The target was a DUF2087 domain-containing protein from Streptomyces.

Target sequence: MLWRFSEGEGEMTEKPLTHKQALAAVIQALGGTWDTERAVLALRVAGYRPADDEAAGKEARRNLRELAQDGVIVRPDPDQAVYRPA

Starting nanobody, numbered sequentially along the chain: QVQLQESGGGLVQPGGSLRLSCIASGRGFSRYSVGWFRQVPGKERTFVSGIPASDDSAYYVNSVKGRFTISRDRAKNTVYLQMNSLKPEDTAVYYCAAFRIQLGQVYWGQGTQVTVSS

This is the structural model for those sequences.
């Protein structure tokens, strides 16, 4: 028996997450306290490979900052770049 | 759904070695990234080492680089953590986790105690 998605053929494949979306998902899934090192490592283990180590850190810092601005995570101490789920 | 079981923990002297195993049962384990985490009482679980689903690239927190080695045997649905040059600060309960973040799925093992003491 053949079946199809009613809303389009592309619904059978999952759209890849952006690095920012993937970071949000891993923070939600694992919880706890997050810094740049943890974010870089978690994304790498999840299969999100950056161009190089320096770029990985810069990208992770930017994404953490943006997720905090979006209200997805919080930065409890403004003097430390450490975050946790909202 | 994946079920995980850790083994290989124990009491060891500083400088000693242990090999942890994370054996998986259930469908689709090859599609999961696997990580080792550790937890000291009263603290959060922290990342130790991980290996992505897509290949056997190994990642480590700086404090264990050069001492710990993660590897995967896909035929046995097993991930290993070889721990050499163990230090008292490595004392913790070690957990393996299998995860696919695109699906929001995380499965944890029960943990195995590693104690490094004279």
């Amino acid at each position: 028996m053949l079946w199809r998605f009613s809303e389009g053929e592309g619904e059978m494949t999952e759209k890849p997450l952006t690095h920012k979306q993937a970071l949000a998902a891993v923070i939600q899934a694992l919880g706890g306290t997050w810094d740049t090192e943890r974010a870089v490592l978690a994304l790498r283990v999840a299969g999100y490979r950056p161009a190089d180590d320096e770029a990985a850190g810069k990208e992770a810092r930017r994404n953490l900052r943006e997720l905090a601005q979006d209200g997805v995570i919080v930065r409890p101490d403004p003097d430390q770049a450490v975050y946790r789920p909202a | 759904q994946v079920q995980l079981q850790e083994s290989g923990g124990g009491l060891v002297q500083p400088g000693g070695s242990l090999r942890l195993s994370c054996i998986a049962s259930g469908r689709g384990f090859s599609r999961y990234s696997v990580g080792w985490f550790r937890q000291v009482p009263g603290k959060e679980r922290t990342f130790v080492s991980g290996i992505p689903a897509s290949d056997d690239s190994a990642y480590y927190v700086n404090s264990v680089k050069g001492r710990f080695t993660i590897s995967r045997d896909r035929a046995k649905n097993t991930v290993y953590l070889q721990m050499n040059s163990l230090k008292p600060e490595d004392t913790a309960v070690y957990y393996c986790a299998a995860f696919r973040i695109q699906l929001g799925q995380v499965y944890w093992g029960q943990g195995t105690q590693v104690t490094v003491s004279s």

All structures here were computed, so every effect on binding is a prediction and not a measurement.

## Design 1: P52L/F99Y

For the P52L/F99Y variant, predicted affinity declined sharply. In the parent sequence, P52 in CDR2 and F99 in CDR3 both packed against target V45. Leucine removed proline's backbone constraint and tyrosine added a hydroxyl near a nonpolar contact. The variant had no reliable pose, neither change could be blamed alone, and the starting sequence remained the parent.

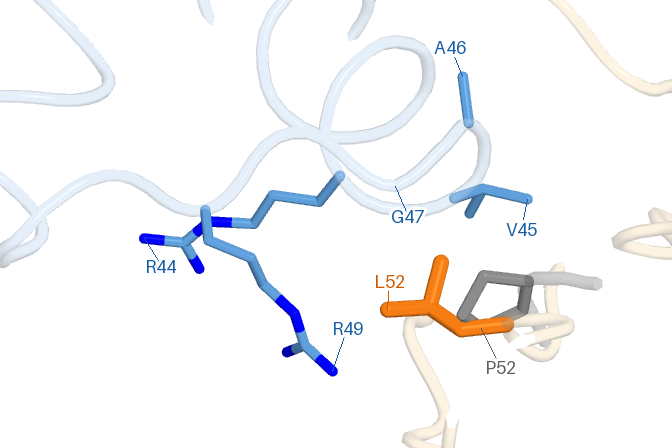
P52L near target R44, V45 and A46, with the old side chain in gray, the new one in orange and target residues in blue. These views use one predicted model apiece and draw its polar contacts as dashes; some don't hold up in repeat predictions, and the text doesn't count them.

## Design 2: Y59G

The Y59G binder was predicted to bind far more weakly than the parent. Y59 in CDR2 had lain against target R44 and V45, and with glycine there the complex could not be modelled with confidence. An aromatic ring can cover both a valine and the aliphatic stem of an arginine, so losing that surface probably mattered.

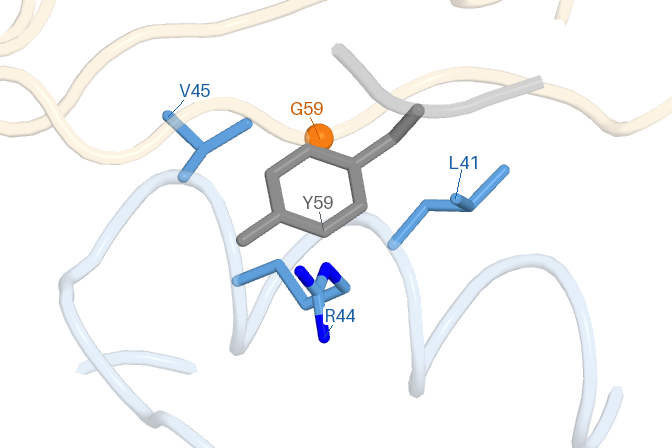
Y59G beside target L41, R44 and V45.

## Design 3: G50E/Q102N

The predicted result of G50E/Q102N was a large decrease in binding. G50 in CDR2 had only grazed target V45, while Q102 in CDR3 rested on target L17. No dependable pose emerged. Glutamate may have crowded the space beside the valine, or the shorter asparagine may have fallen short of the leucine.

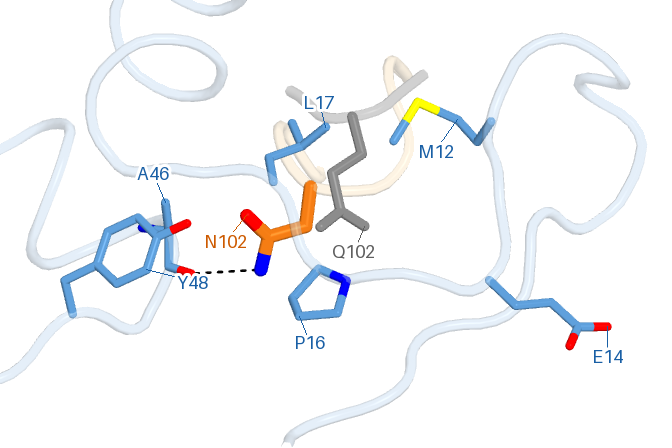
Q102N among target E14, P16, L17 and Y48.

## Design 4: P52K/L103N

Incorporating P52K/L103N was expected to reduce affinity greatly. A flexible, charged lysine replaced the proline on target V45, and asparagine replaced a CDR3 leucine that only brushed target E14. The binder's placement became uncertain. The proline's closer contact made it the likelier cause, although this pair could not establish that.

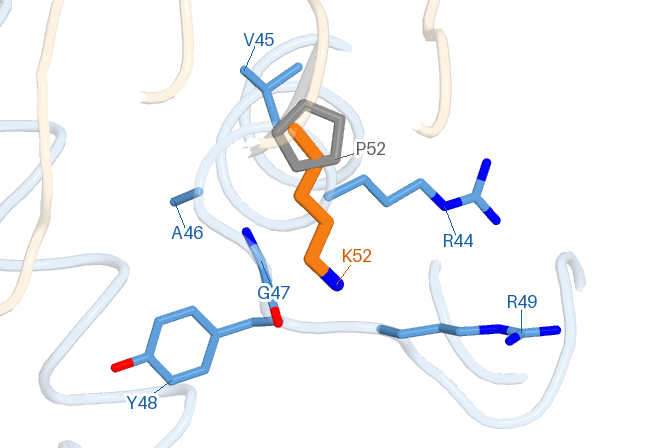
P52K near target R44, V45 and R49, with the variant laid onto the parent's pose.

## Design 5: P52A

In the calculations, P52A was predicted to weaken binding severely. Alanine is small and nonpolar, yet the proline's contact with target V45 gave way to an unresolved binding mode. Excess bulk or charge could not explain this. It suggested that the ring itself mattered, as a packing surface or as a restraint on CDR2.

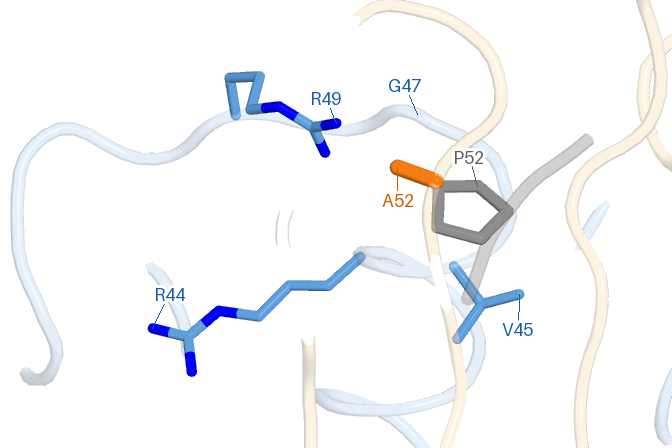
P52A beside target R44, V45, G47 and R49.

## Design 6: Y59S/F99W

The modelled effect of Y59S/F99W on binding was strongly negative. Serine removed the ring that covered target R44 and V45, and tryptophan enlarged another side chain touching V45. No convincing complex was found. Since Y59G had already fared badly, losing the tyrosine might have sufficed, which left the tryptophan's contribution unknown.

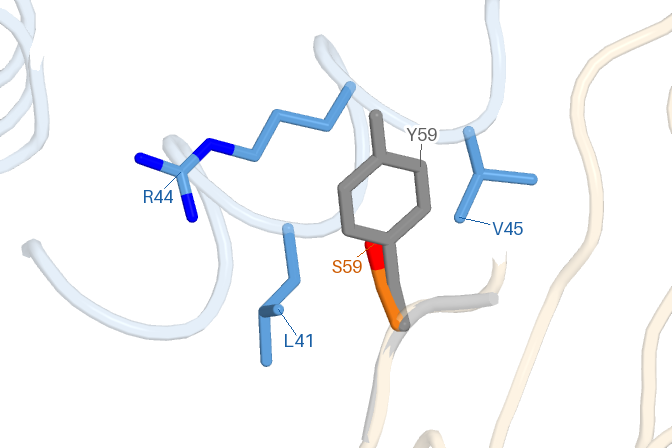
Y59S near target L41, R44 and V45, with the variant laid onto the parent's pose.

## Design 7: S33L/I101F

For the S33L/I101F variant, computed affinity fell steeply. S33 in CDR1 had packed on target V45 and hydrogen-bonded to its backbone, a bond that a leucine side chain cannot make. I101 in CDR3 had fitted against target A22, V26 and A46, where phenylalanine may have been too large. Either change could have explained the lack of a well-defined pose.

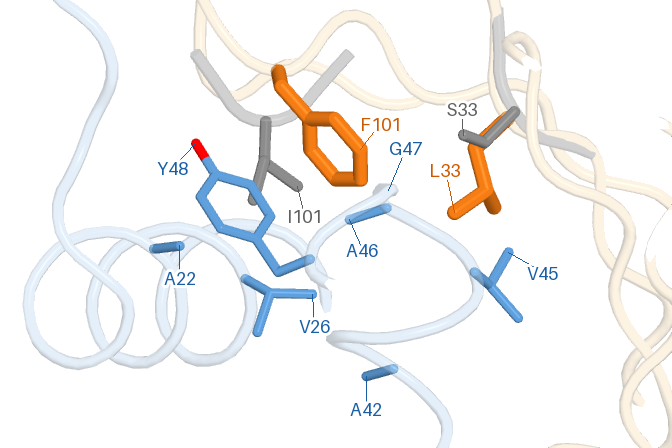
I101F and S33L near target A22, V26, V45 and A46, with the variant laid onto the parent's pose.

## Design 8: S33R

With S33R, the binder was expected to bind much more weakly than the parent. The serine's hydrogen bond and packing at target V45 were replaced by no trustworthy arrangement. Arginine can donate hydrogen bonds, but at the end of a much longer side chain. Taken with S33L, this suggested a need for a small polar residue close to the target backbone.

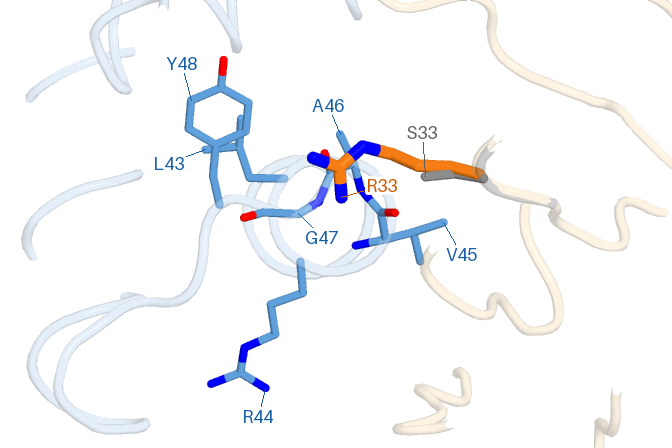
S33R near target R44, V45 and A46, with the variant laid onto the parent's pose.

## Design 9: G50R

For G50R, the predicted change in binding was a steep decrease. Glycine had made only marginal contact with target V45, and the arginine variant could not be placed reliably. Both charges had now fared badly here, although glutamate came with a second change. Limited room was a simpler explanation than the sign of the charge.

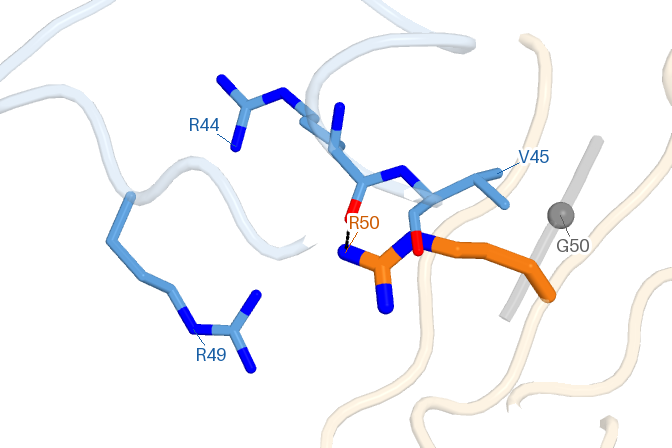
G50R beside target R44, V45 and R49.

## Design 10: P52F

Introducing P52F was predicted to cost a great deal of affinity. Phenylalanine offered more nonpolar surface than proline for packing on target V45, but gave no credible pose. With both smaller and larger hydrophobic replacements disfavored, shape or backbone geometry seemed more important than hydrophobicity alone.

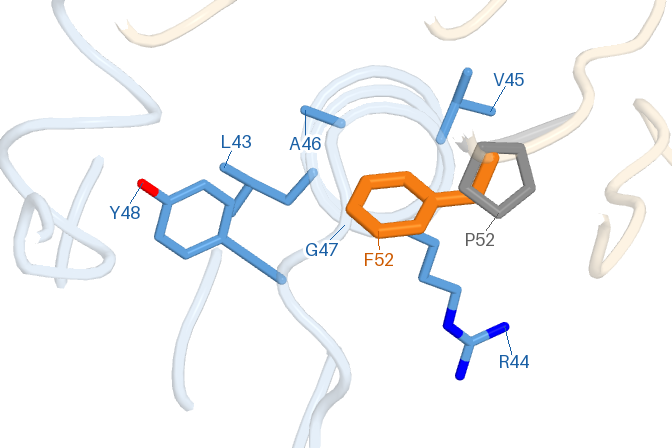
P52F near target R44, V45 and Y48, with the variant laid onto the parent's pose.

## Design 11: A53F/Q102F

Modelling indicated that A53F/Q102F would weaken binding greatly. A53 in CDR2 had sat at the fringe of target V45, and Q102 had packed on target L17. With two new aromatic rings, the binder's position was left in doubt. Crowding was plausible at either site, but the contacts could not say which.

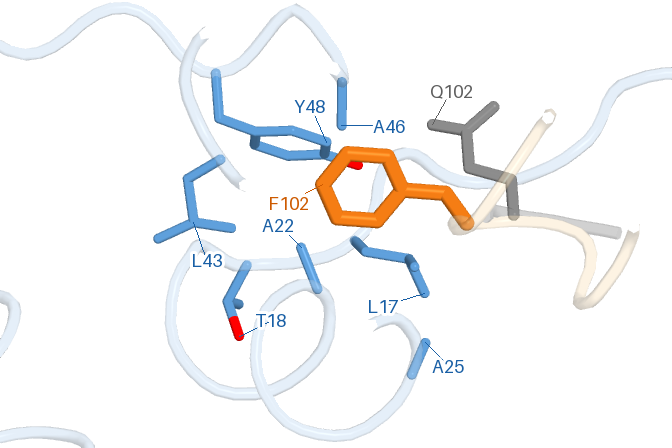
Q102F near target L17, A22 and Y48, with the variant laid onto the parent's pose.

## Design 12: A53V/Q102L

The predicted effect of A53V/Q102L was also strongly negative. These were more modest hydrophobic replacements beside target V45 and L17, and leucine against leucine would ordinarily be a reasonable match. Even so, no clear binding mode appeared. The branched valine may have been too bulky, or the glutamine's polar tip may have been useful.

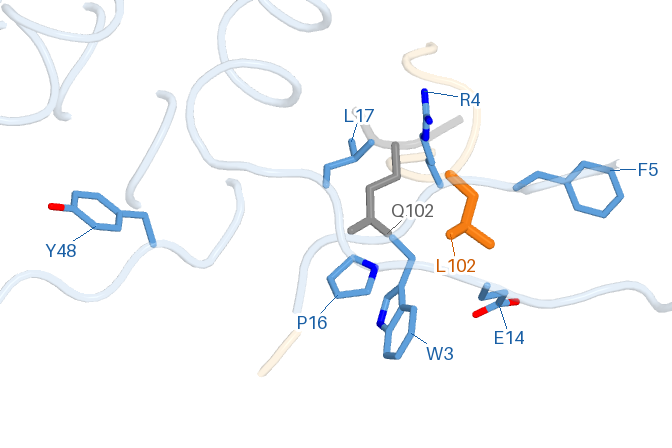
Q102L among target W3, E14, L17 and Y48.

## Design 13: P52N

For the P52N variant, predicted affinity dropped a long way. Asparagine put a polar amide where the proline ring had met target V45, and the modelled complex was unreliable. Small, aromatic and polar single replacements had now all been disfavored, supporting the inference that proline's particular geometry suited this site.

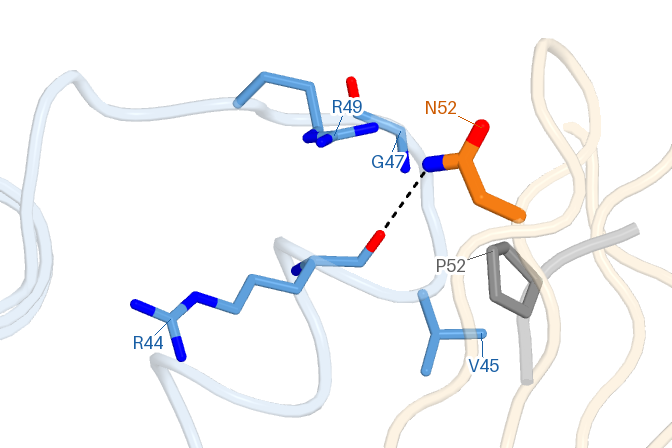
P52N beside target R44, V45, G47 and R49.

## Design 14: G50I

The G50I binder was computed to bind far less strongly than the parent. Isoleucine might have turned glycine's glancing contact with target V45 into hydrophobic packing, but no firm pose resulted. Like glutamate and arginine, it added bulk. Glycine probably left room for the target helix to approach, or allowed a local conformation that the others disturbed.

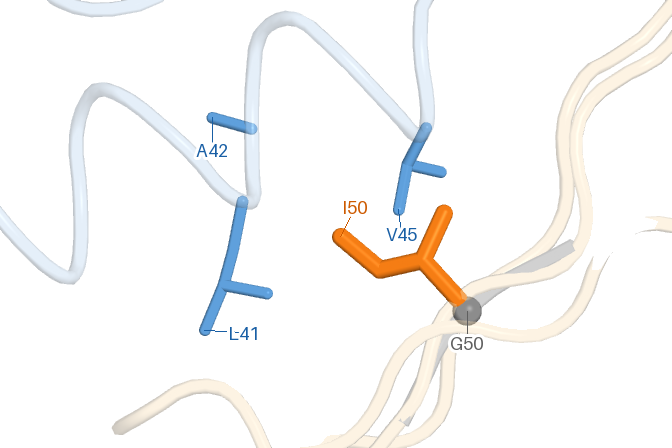
G50I near target L41, A42 and V45, with the variant laid onto the parent's pose.

## Design 15: F99L

The predicted result of F99L was an increase in binding. Phenylalanine had packed on target V45, whereas leucine packed on target L30. Elsewhere, the binder's framework E44 gained a salt bridge with target R84. The smaller, nonaromatic side chain may have let the surfaces settle together better. That reading was compatible with the poor showing of the larger tyrosine and tryptophan, though neither was tested alone. This design became the parent sequence.

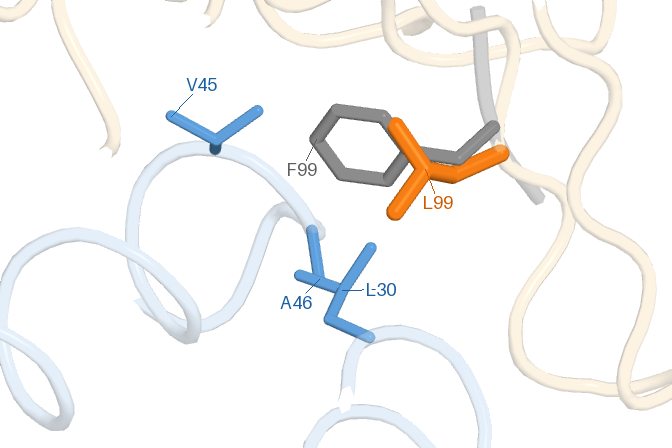
F99L beside target L30, V45 and A46.

## Design 16: R31L

Adding R31L to the new parent was predicted to reduce affinity. Neither arginine nor leucine at this CDR1 position made a persistent contact with the target, so the contacts did not explain the loss. An indirect effect on loop shape or overall charge was possible. The parent kept R31.

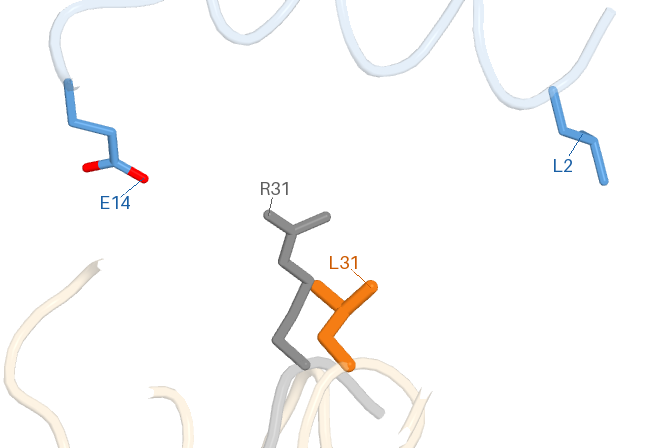
R31L with target L2 and E14.

## Design 17: I101V/G104A

In the calculations, I101V/G104A was predicted to strengthen binding. In the parent, I101 touched target A22 and V26, and the shorter valine kept both while also reaching target A46. G104 in CDR3 had no lasting contact, but alanine packed on target A25. The binder's L99 also shifted from target L30 to V26.

Removing one carbon and adding another may have seated CDR3 more snugly against these small helical residues, and alanine may also have stiffened the loop. Neither change was isolated, so the credit belonged to the pair, and both were kept.

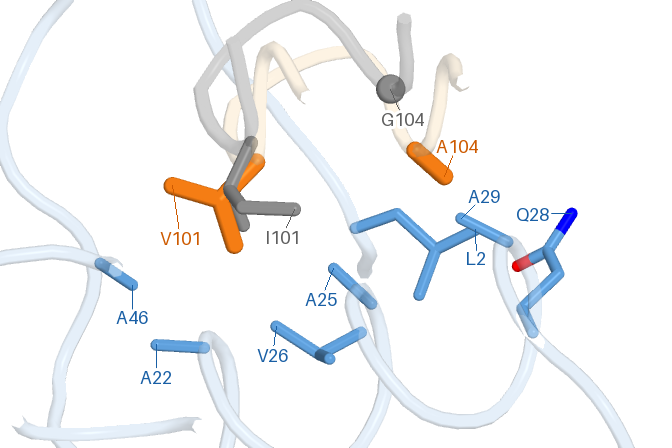
I101V and G104A near target A22, A25, V26 and A46.

## What the predictions favored

The best design overall carried F99L/I101V/G104A. It was predicted to bind far better than the starting nanobody, and its interface was modelled with confidence.

Final sequence: QVQLQESGGGLVQPGGSLRLSCIASGRGFSRYSVGWFRQVPGKERTFVSGIPASDDSAYYVNSVKGRFTISRDRAKNTVYLQMNSLKPEDTAVYYCAALRVQLAQVYWGQGTQVTVSS

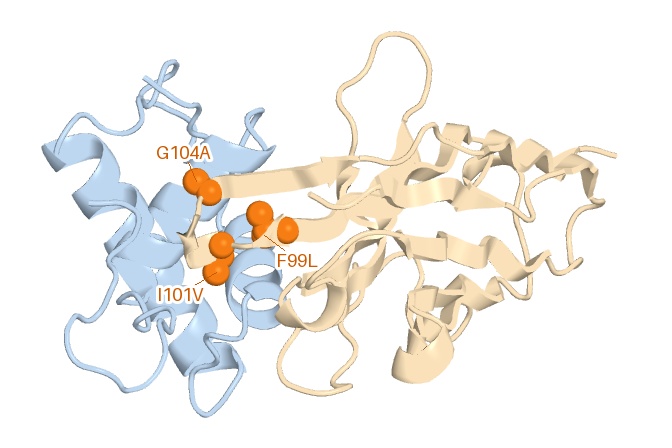
The final complex, with the target in pale blue, the binder in pale orange and the side chains that differ from the start as orange spheres.

The predictions favored a closely fitted surround for target V45, supplied by the binder's S33, F47, P52 and Y59. This meant a small hydrogen-bonding side chain at 33, proline at 52 and an aromatic ring at 59, with glycine at 50 apparently leaving room.

Against target A22, A25, V26, A29, L30 and A46, they favored compact aliphatic side chains in CDR3: L99, V101, A104 and V106. Framework F37 and W108 added packing on target L30, and the binder's L103 met target W3.

Polar contacts completed the final model. The binder's E44 hydrogen-bonded to target T33, although its salt bridge with target R84 did not persist. Target R49 formed a salt bridge with the binder's D55 and hydrogen bonds with S57 and Y59. Target E14 formed a salt bridge with the binder's R100 and packed against Q102. The individual worth of these contacts was not tested.

The changes to avoid were replacing the binder's P52, stripping the ring from Y59, adding bulk at S33 or G50, and putting leucine in place of R31. Larger residues at 53, 99 and 101 and replacements of Q102 were disfavored only in pairs, so those warnings were less certain. Overall, the predictions favored preserving the fit around target V45 and making small adjustments to the nonpolar packing of CDR3.